Variants of an antibody Fv against an SRPBCC family protein

The starting design is an antibody Fv that finds no well-defined position on its modelled target, an SRPBCC family protein from Methanosarcinales. All structures and binding outcomes here are computer predictions, not measurements.

The target sequence: MITSKIKFTVKASVEVVWAYLEDVRNYACTIPGCVSCKPTGYDTHHWLFDFRVGPFVKRMEIRGKTIELDPPHYGKWIGHSDDAIVSGETTIKSLENGNTGVMYTMEIEPESIILKCLTPLIKEKMVKDLKQYARNVKNHLE

The starting design: VH: QVQLVQSGAEVKKPGASVKVSCKAFGYTFTSNPMHWVRQAPGQGLEWVGRIKPKKGKTRYAQKFQGRVTMTRDTSISTAYMELSRLRSDDTAVYYCARMDPDSGFNLSSWGQGTMVTVSS VL: DIQMTQSPSSVSASVGDRVTIACQASQYVNSRLNWYQQRPGKAPQLLIIKASNIHSGVPSRFSGSGSGTDFTLTINSLQPEDFATYYCQQFFRSPLTFGGGTKLEIK

Modelled complex:
Amino acid sequence: MITSKIKFTVKASVEVVWAYLEDVRNYACTIPGCVSCKPTGYDTHHWLFDFRVGPFVKRMEIRGKTIELDPPHYGKWIGHSDDAIVSGETTIKSLENGNTGVMYTMEIEPESIILKCLTPLIKEKMVKDLKQYARNVKNHLE
Amino acid sequence: QVQLVQSGAEVKKPGASVKVSCKAFGYTFTSNPMHWVRQAPGQGLEWVGRIKPKKGKTRYAQKFQGRVTMTRDTSISTAYMELSRLRSDDTAVYYCARMDPDSGFNLSSWGQGTMVTVSS
Amino acid sequence: DIQMTQSPSSVSASVGDRVTIACQASQYVNSRLNWYQQRPGKAPQLLIIKASNIHSGVPSRFSGSGSGTDFTLTINSLQPEDFATYYCQQFFRSPLTFGGGTKLEIK
Repeated sequence: MITSKIKFTVKASVEVVWAYLEDVRNYACTIPGCVSCKPTGYDTHHWLFDFRVGPFVKRMEIRGKTIELDPPHYGKWIGHSDDAIVSGETTIKSLENGNTGVMYTMEIEPESIILKCLTPLIKEKMVKDLKQYARNVKNHLE
Repeated sequence: QVQLVQSGAEVKKPGASVKVSCKAFGYTFTSNPMHWVRQAPGQGLEWVGRIKPKKGKTRYAQKFQGRVTMTRDTSISTAYMELSRLRSDDTAVYYCARMDPDSGFNLSSWGQGTMVTVSS
Repeated sequence: DIQMTQSPSSVSASVGDRVTIACQASQYVNSRLNWYQQRPGKAPQLLIIKASNIHSGVPSRFSGSGSGTDFTLTINSLQPEDFATYYCQQFFRSPLTFGGGTKLEIK
């Protein structure tokens, strides 16, 4: 289990931030390597990721499902691929000045032997990607 | 077979309190939020609040803030809603309803309702 | 709070008719809108999930559409058991709010 978390502030209201983050289609613009993310049912979604870690380069297909939702403050999803189990957890809060605090936690459980051997590089990539995710979300909403 | 069984009808005077129970069957009680929704006679549905049974975390509609308390007893799979300082306009049927994540975070299972009558 | 406005408040129709019921949100709710049916003296029952997804066991004559702020429930070829009150409900933001209801009566 590999876990990475980021906290950041968005200069927009909780309502605006929630409207953006709850729509899974917006991940293609914000999560590095995401080629597409499409709804496939009322709480299921399909992801394509161009995943690059050291010598490992693969377009990964992820079958996702939203497993917990407390609008407009919280959402959690889990996804399954041939190579890993992935989850994302979002918490948002209104701040005193009307801005929004966001906390996003990503977890990856490698299932393939190759990815298990690359665990330190995967962690390093996750930290970098979450920083870029935060910048992308802020750039879009601010 | 998910089933929610509520306590019986209650008649109260203005200023009193009422505590309605909702016993859950057929699923893991701590895995799903429990919502409370009321309906005054001849009126529509009004959300009162919800409790997450695992940690007991609550959220109430602003209209009821300060008058409603939602609790649970996980050992008997039972949720409670207590409404204090009752007024005649609190006369309603009170429903518990289970949010089911497998049905897209909707109120898919409802109790039979508990009539609470507030009269002097 | 997000206000949900249903129209019409009541409608008279005959068995076999097609009926549409409108629901409008005061603010954007994406597709996070449910529909419930309530028969007299009974608890509400879930019909439509997330604007357009028919709940398990609900007849195919029921359908839902819309996104954003404007939503429609359609009942094709009404049956005697369909005479009830229908509620929309948003789950985009707390507090959860319901429309005022649409009573469907036999003509």

Numbering runs sequentially along each chain, and binder residues are marked heavy or light. Each mutant is built on and compared with the incumbent, the best design so far.

What does heavy K52R + heavy R59Y + light K50L do to the starting design? None of the three original residues has a reliable target partner, and the predicted effect is negative. The mutant has no settled position either, so contacts cannot explain the result.

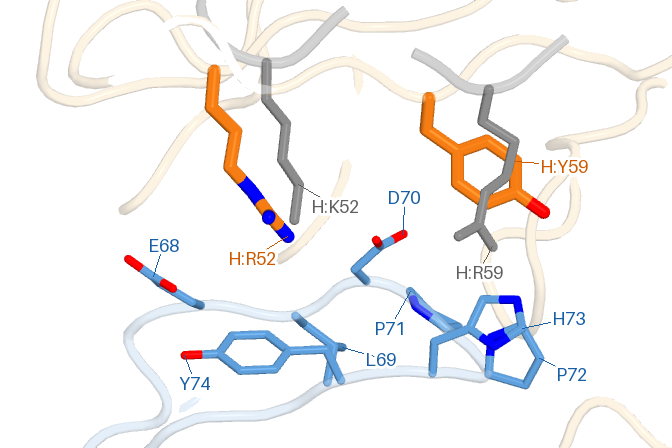
Heavy K52R + heavy R59Y beside target Glu68 to Tyr74, with old side chains gray, new ones orange and target residues blue. In every panel, a dashed line is a polar contact in that particular model; the text follows the consensus of the predictions, so the two can differ.

How does heavy R59L fare alone? Heavy Arg59, in CDR-H2, has no assignable contacts. The change is computed to be neutral and is not kept. With leucine in place of the charged side chain, the Fv's placement remains uncertain.

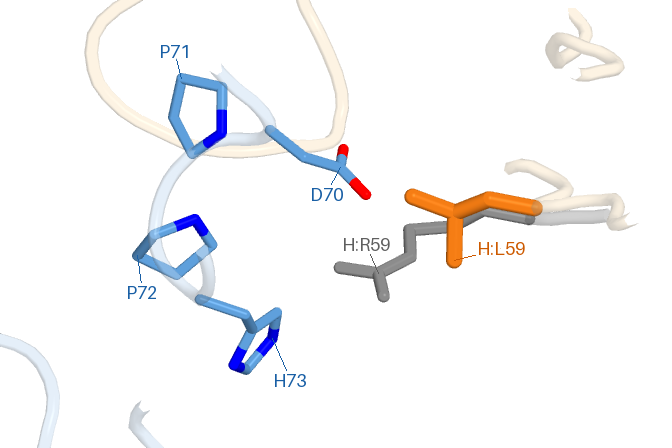
Heavy R59L near target Asp70, Pro71, Pro72 and His73.

What about light I49Y, in the framework? What light Ile49 touches is unclear at this stage. Tyrosine is computed to be unfavorable, and there is no dependable structure to show why.

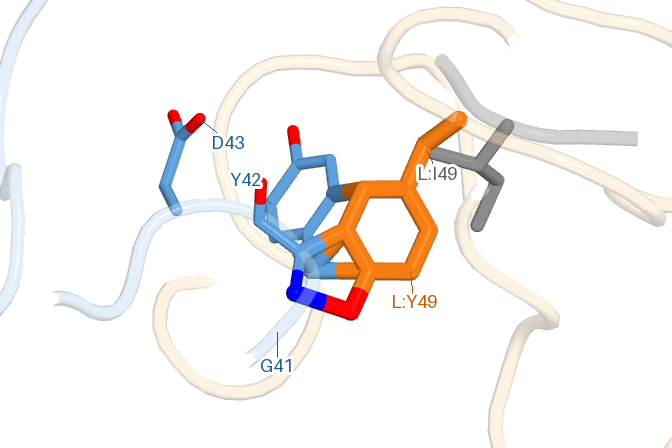
Light I49Y near target Gly41, Tyr42 and Asp43.

What comes of heavy K52R + heavy G104N + light R93L? These positions lie in CDR-H2, CDR-H3 and CDR-L3, again without known partners. The predicted effect is negative. The Fv is still unplaced, and no single change can be blamed.

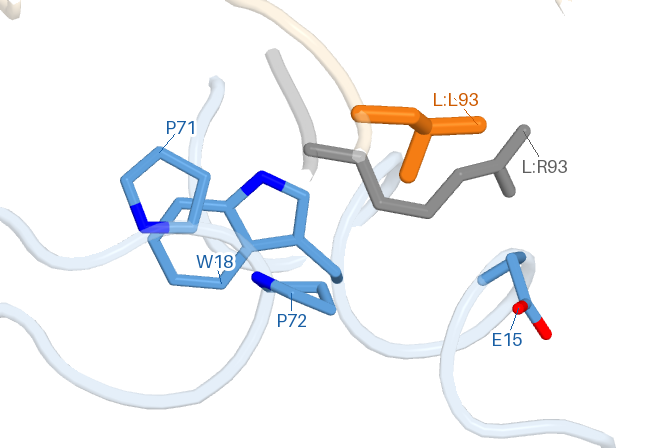
Light R93L near target Glu15, Trp18, Pro71 and Pro72.

What happens with light R93G? Light Arg93, in CDR-L3, has no established contact. This change is computed to be strongly favorable, and the mutant becomes the incumbent. The Fv now takes a definite position, with light Gly93 just brushing target Pro71. So slight a contact suggests that glycine helps by removing bulk or letting the loop bend.

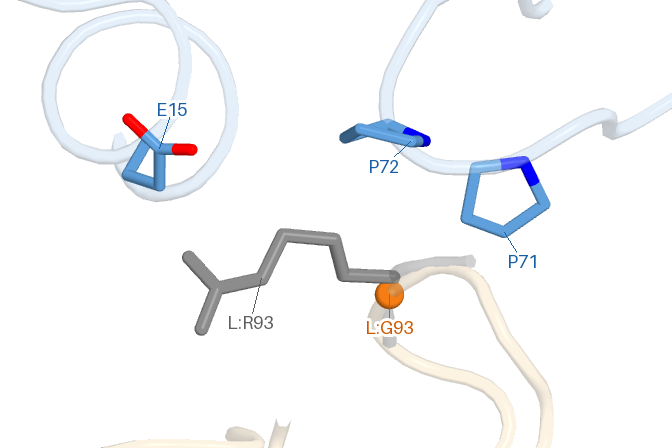
Light R93G near target Glu15, Pro71 and Pro72.

How does this incumbent respond to heavy R50W + light F91A + light F92Y? Heavy Arg50 forms a salt bridge with target Asp70, and light Phe91 rests on target Leu69. Light Phe92 lies against target Trp18, Ala19 and Glu22, with a backbone hydrogen bond to Trp18. The predicted effect is strongly negative. The Fv loses its defined position, plausibly because a charge pair and hydrophobic packing go together.

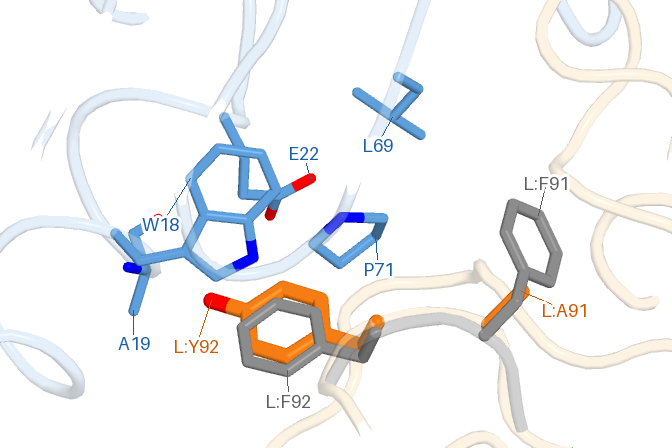
Light F91A + light F92Y overlaid on the incumbent's pose, near target Trp18, Ala19, Glu22, Leu69 and Pro71.

What does heavy K52N do? Heavy Lys52, in CDR-H2, forms salt bridges with target Glu68 and Asp70. The change is computed to be unfavorable. Asparagine keeps only a hydrogen bond to Glu68, and a short neutral amide probably serves these two acids less well than a long, positive side chain.

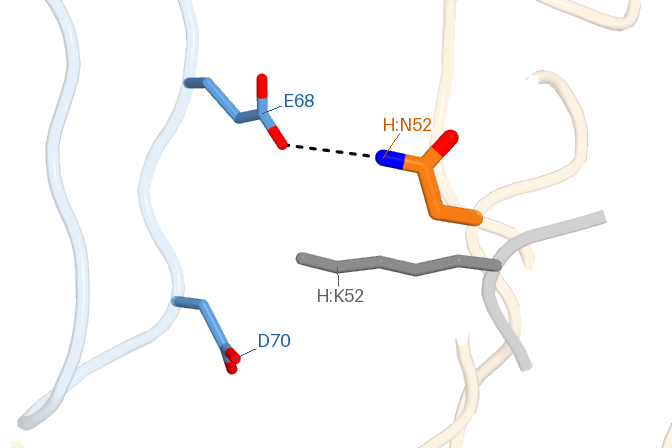
Heavy K52N beside target Glu68 and Asp70.

What follows from heavy D102V + light S94Y? Heavy Asp102, in CDR-H3, pairs with target Lys65, while light Ser94 grazes target Pro71 and Pro72. The pair of changes is computed to be very unfavorable, and no reliable placement remains. Losing the salt bridge, crowding the prolines with tyrosine, or both could be responsible.

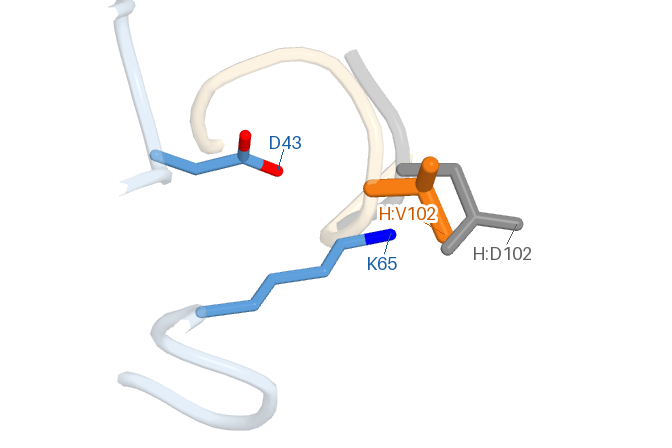
Heavy D102V overlaid on the incumbent's pose, near target Asp43 and Lys65.

And heavy P33Y + light F92Y + light G93K? Heavy Pro33, in CDR-H1, makes no consistent contact, light Phe92 sits on the target helix carrying Trp18, and light Gly93 skims target Pro71. A large negative effect is predicted, and the Fv's position becomes uncertain. All three changes add bulk, so crowding is a possible cause.

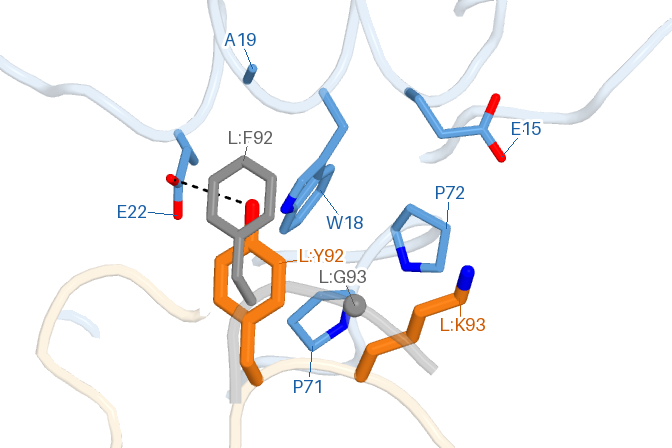
Light F92Y + light G93K near target Trp18, Ala19, Glu22, Pro71 and Pro72.

How does light N53F + light F92H compare? Light Asn53, in CDR-L2, leans on target Tyr42, and light Phe92 covers target Trp18, Ala19 and Glu22. This mutant is computed to be strongly unfavorable and cannot be placed with confidence. The more polar histidine may suit the helix poorly, or phenylalanine may crowd Tyr42.

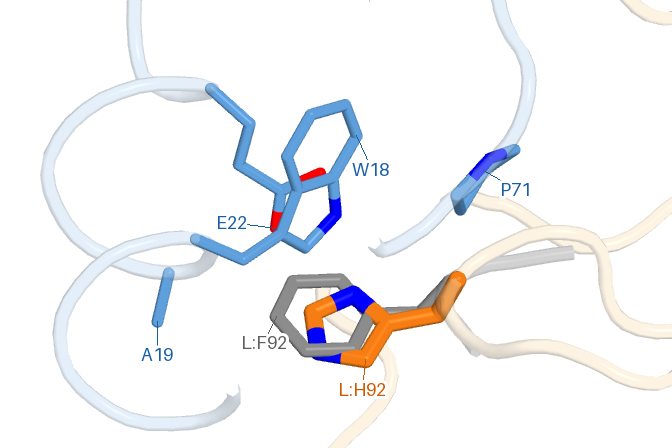
Light F92H near target Trp18, Ala19, Glu22 and Pro71.

What is the effect of light F92Y + light G93I? In the incumbent, these CDR-L3 neighbors meet the target's Trp18 helix and the edge of its Pro71, respectively. The predicted effect is strongly negative. Light Tyr92 keeps the phenylalanine's contacts, light Ile93 meets target Pro72, and target Pro71 gains packing from light Phe91 and a backbone hydrogen bond with light Ser94. However, heavy Lys52 loses target Asp70, and light Asn30 stops resting on target Glu22. The added bulk may shift the Fv, gaining local contacts at the expense of others.

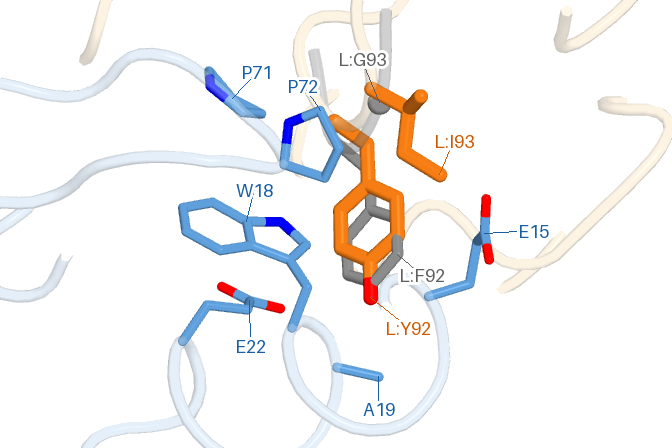
Light F92Y + light G93I near target Trp18, Ala19, Glu22, Pro71 and Pro72.

Where does light Y28H + light I49V lead? Light Tyr28, in CDR-L1, lies against target Ala19, and light Ile49 against target Tyr42. The combination is computed to be favorable and is carried forward. Light His28 has no lasting contact, while light Val49 still meets Tyr42. Light Asn30 gains a hydrogen bond to the Ala19 backbone and light Phe91 reaches target Pro71, though light Asn30 and Phe92 stop packing against target Glu22. A small reseating may explain the gain, which cannot be assigned to either change.

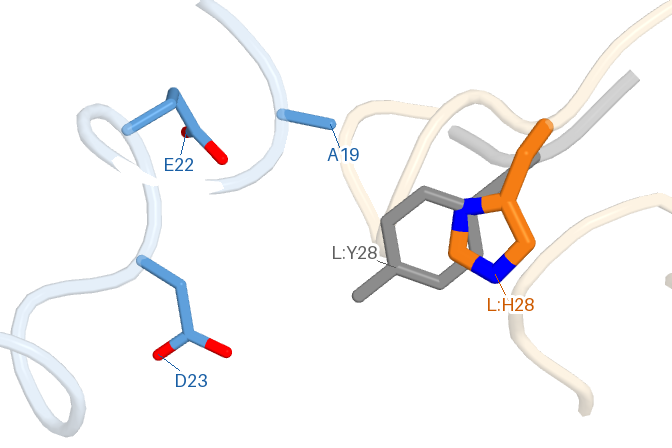
Light Y28H near target Ala19, Glu22 and Asp23.

What about heavy S103E + heavy N106A + light V49I? In CDR-H3, heavy Ser103 only grazes target Tyr42 and heavy Asn106 has no regular partner, while light Val49 rests on Tyr42. The predicted effect is positive, making this the incumbent, with light Ile49 restored. Each new residue has much the same contacts as the old, and heavy Arg59 loses its salt bridge to target Asp70 and its hydrogen bond to the target's Pro71 backbone. The contacts do not explain the gain.

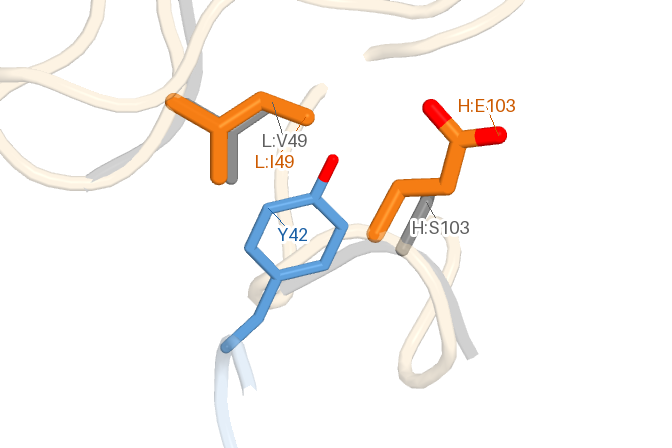
Light V49I + heavy S103E beside target Tyr42.

What does light R32K do? Light Arg32, in CDR-L1, lies along target Glu22 and forms salt bridges with both it and target Asp43. The change is computed to be highly unfavorable, leaving the Fv without a clear position. Since lysine keeps the charge, arginine's reach and broad guanidinium group are probably needed to span the two acids.

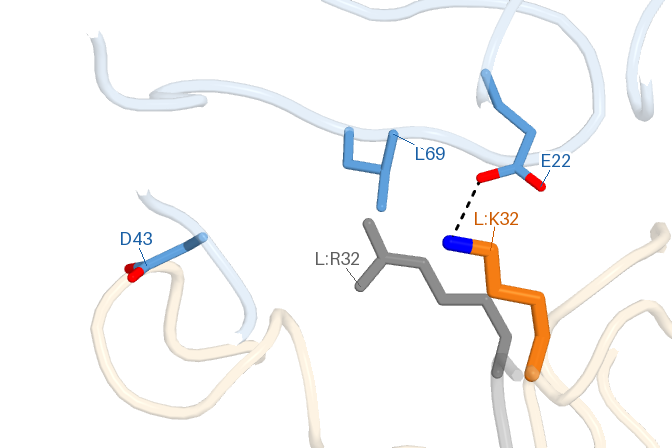
Light R32K near target Glu22, Asp43 and Leu69.

How does heavy E103S + light F91A fare? Heavy Glu103 brushes target Tyr42, and light Phe91 nestles against target Leu69 and Pro71. The predicted effect is large and negative, with no trustworthy placement. Removing the ring from that hydrophobic patch seems the likelier cause, although the heavy change may contribute.

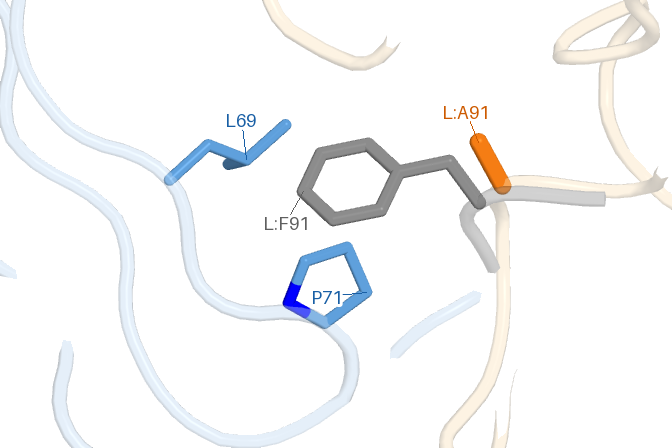
Light F91A beside target Leu69 and Pro71.

What happens with light N30A + light K50H + light F91L? Light Asn30 hydrogen-bonds to target Glu22 and the Ala19 backbone. Light Lys50 pairs with target Asp43, lies against target Tyr42 and hydrogen-bonds to its backbone, while light Phe91 covers target Leu69 and Pro71. The mutant is computed to be unfavorable. Light Ala30 merely grazes Glu22, light His50 keeps only the Tyr42 packing, and light Leu91 only Pro71. Heavy Lys52 also loses target Glu68. New contacts elsewhere, including heavy Arg59 with target Asp70, apparently do not make up for these losses.

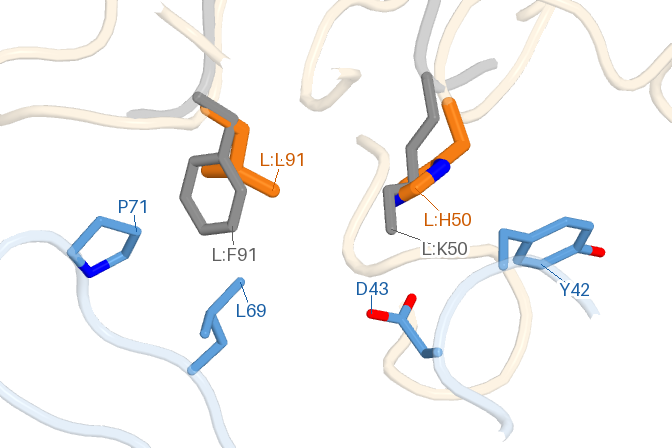
Light K50H + light F91L near target Tyr42, Asp43, Leu69 and Pro71.

What comes of heavy R50W + heavy D102S + light F91S? Heavy Arg50 and Asp102 form salt bridges with target Asp70 and Lys65, respectively, and light Phe91 rests on target Leu69 and Pro71. The predicted effect is negative. The three new residues make only glancing contact with target Asp70, Tyr42 and Pro71, in that order, and heavy Arg59 replaces heavy Lys52 at Asp70. Lost charge pairs and lost packing probably share the blame.

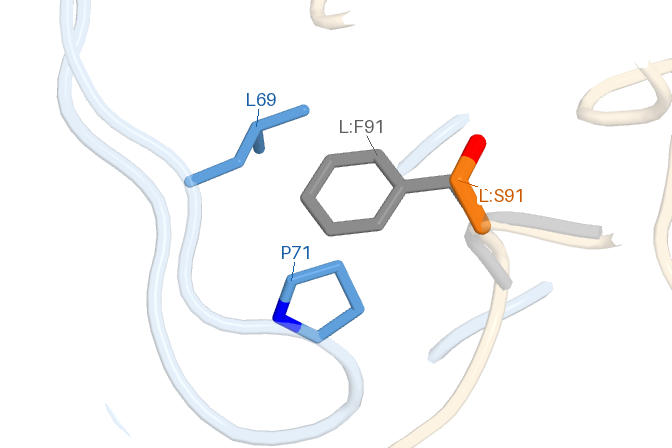
Light F91S beside target Leu69 and Pro71.

The best design overall differs from the start by heavy S103E + heavy N106A + light Y28H + light R93G. It has a confidently modelled interface, and its predicted binding is far more favorable than the start's.

Its sequence: VH: QVQLVQSGAEVKKPGASVKVSCKAFGYTFTSNPMHWVRQAPGQGLEWVGRIKPKKGKTRYAQKFQGRVTMTRDTSISTAYMELSRLRSDDTAVYYCARMDPDEGFALSSWGQGTMVTVSS VL: DIQMTQSPSSVSASVGDRVTIACQASQHVNSRLNWYQQRPGKAPQLLIIKASNIHSGVPSRFSGSGSGTDFTLTINSLQPEDFATYYCQQFFGSPLTFGGGTKLEIK

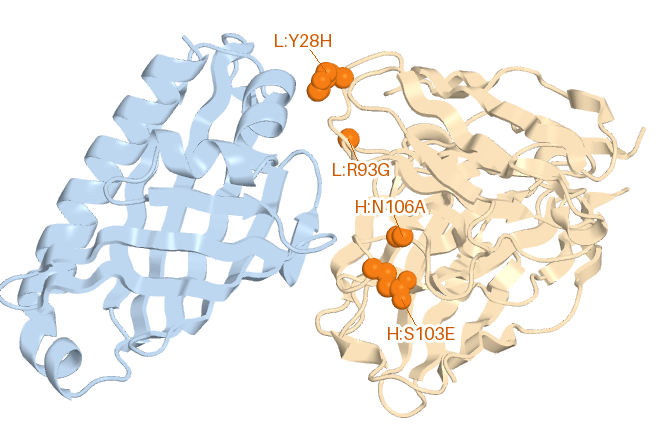
The whole final complex, with the target pale blue, the binder pale orange and side chains that differ from the start as orange spheres.

What does this target want from a binder? The predictions favor positive side chains facing its acids: heavy Arg50 at target Asp70, heavy Lys52 at target Glu68 and Asp70, light Lys50 at target Asp43, and light Arg32 between target Glu22 and Asp43. Heavy Asp102 supplies the opposite charge for target Lys65, and light Asn30 adds hydrogen bonds to the helix.

They also favor phenylalanines for packing: light Phe91 on target Leu69 and Pro71, light Phe92 on target Trp18 and Ala19, and heavy Phe105, never varied, on target Asp43 and the strand from Thr66 to Leu69. Light Ile49, Lys50 and Asn53 gather around target Tyr42, and light position 93 does best as glycine.

Single changes argue against lysine at light 32, asparagine at heavy 52 and, in the starting design, tyrosine at light 49. Combined changes suggest, less directly, avoiding any replacement of light Phe91 or Phe92, added bulk beside target Pro71 and Pro72, and the removal of the salt bridges made by heavy Arg50, heavy Asp102 and light Lys50.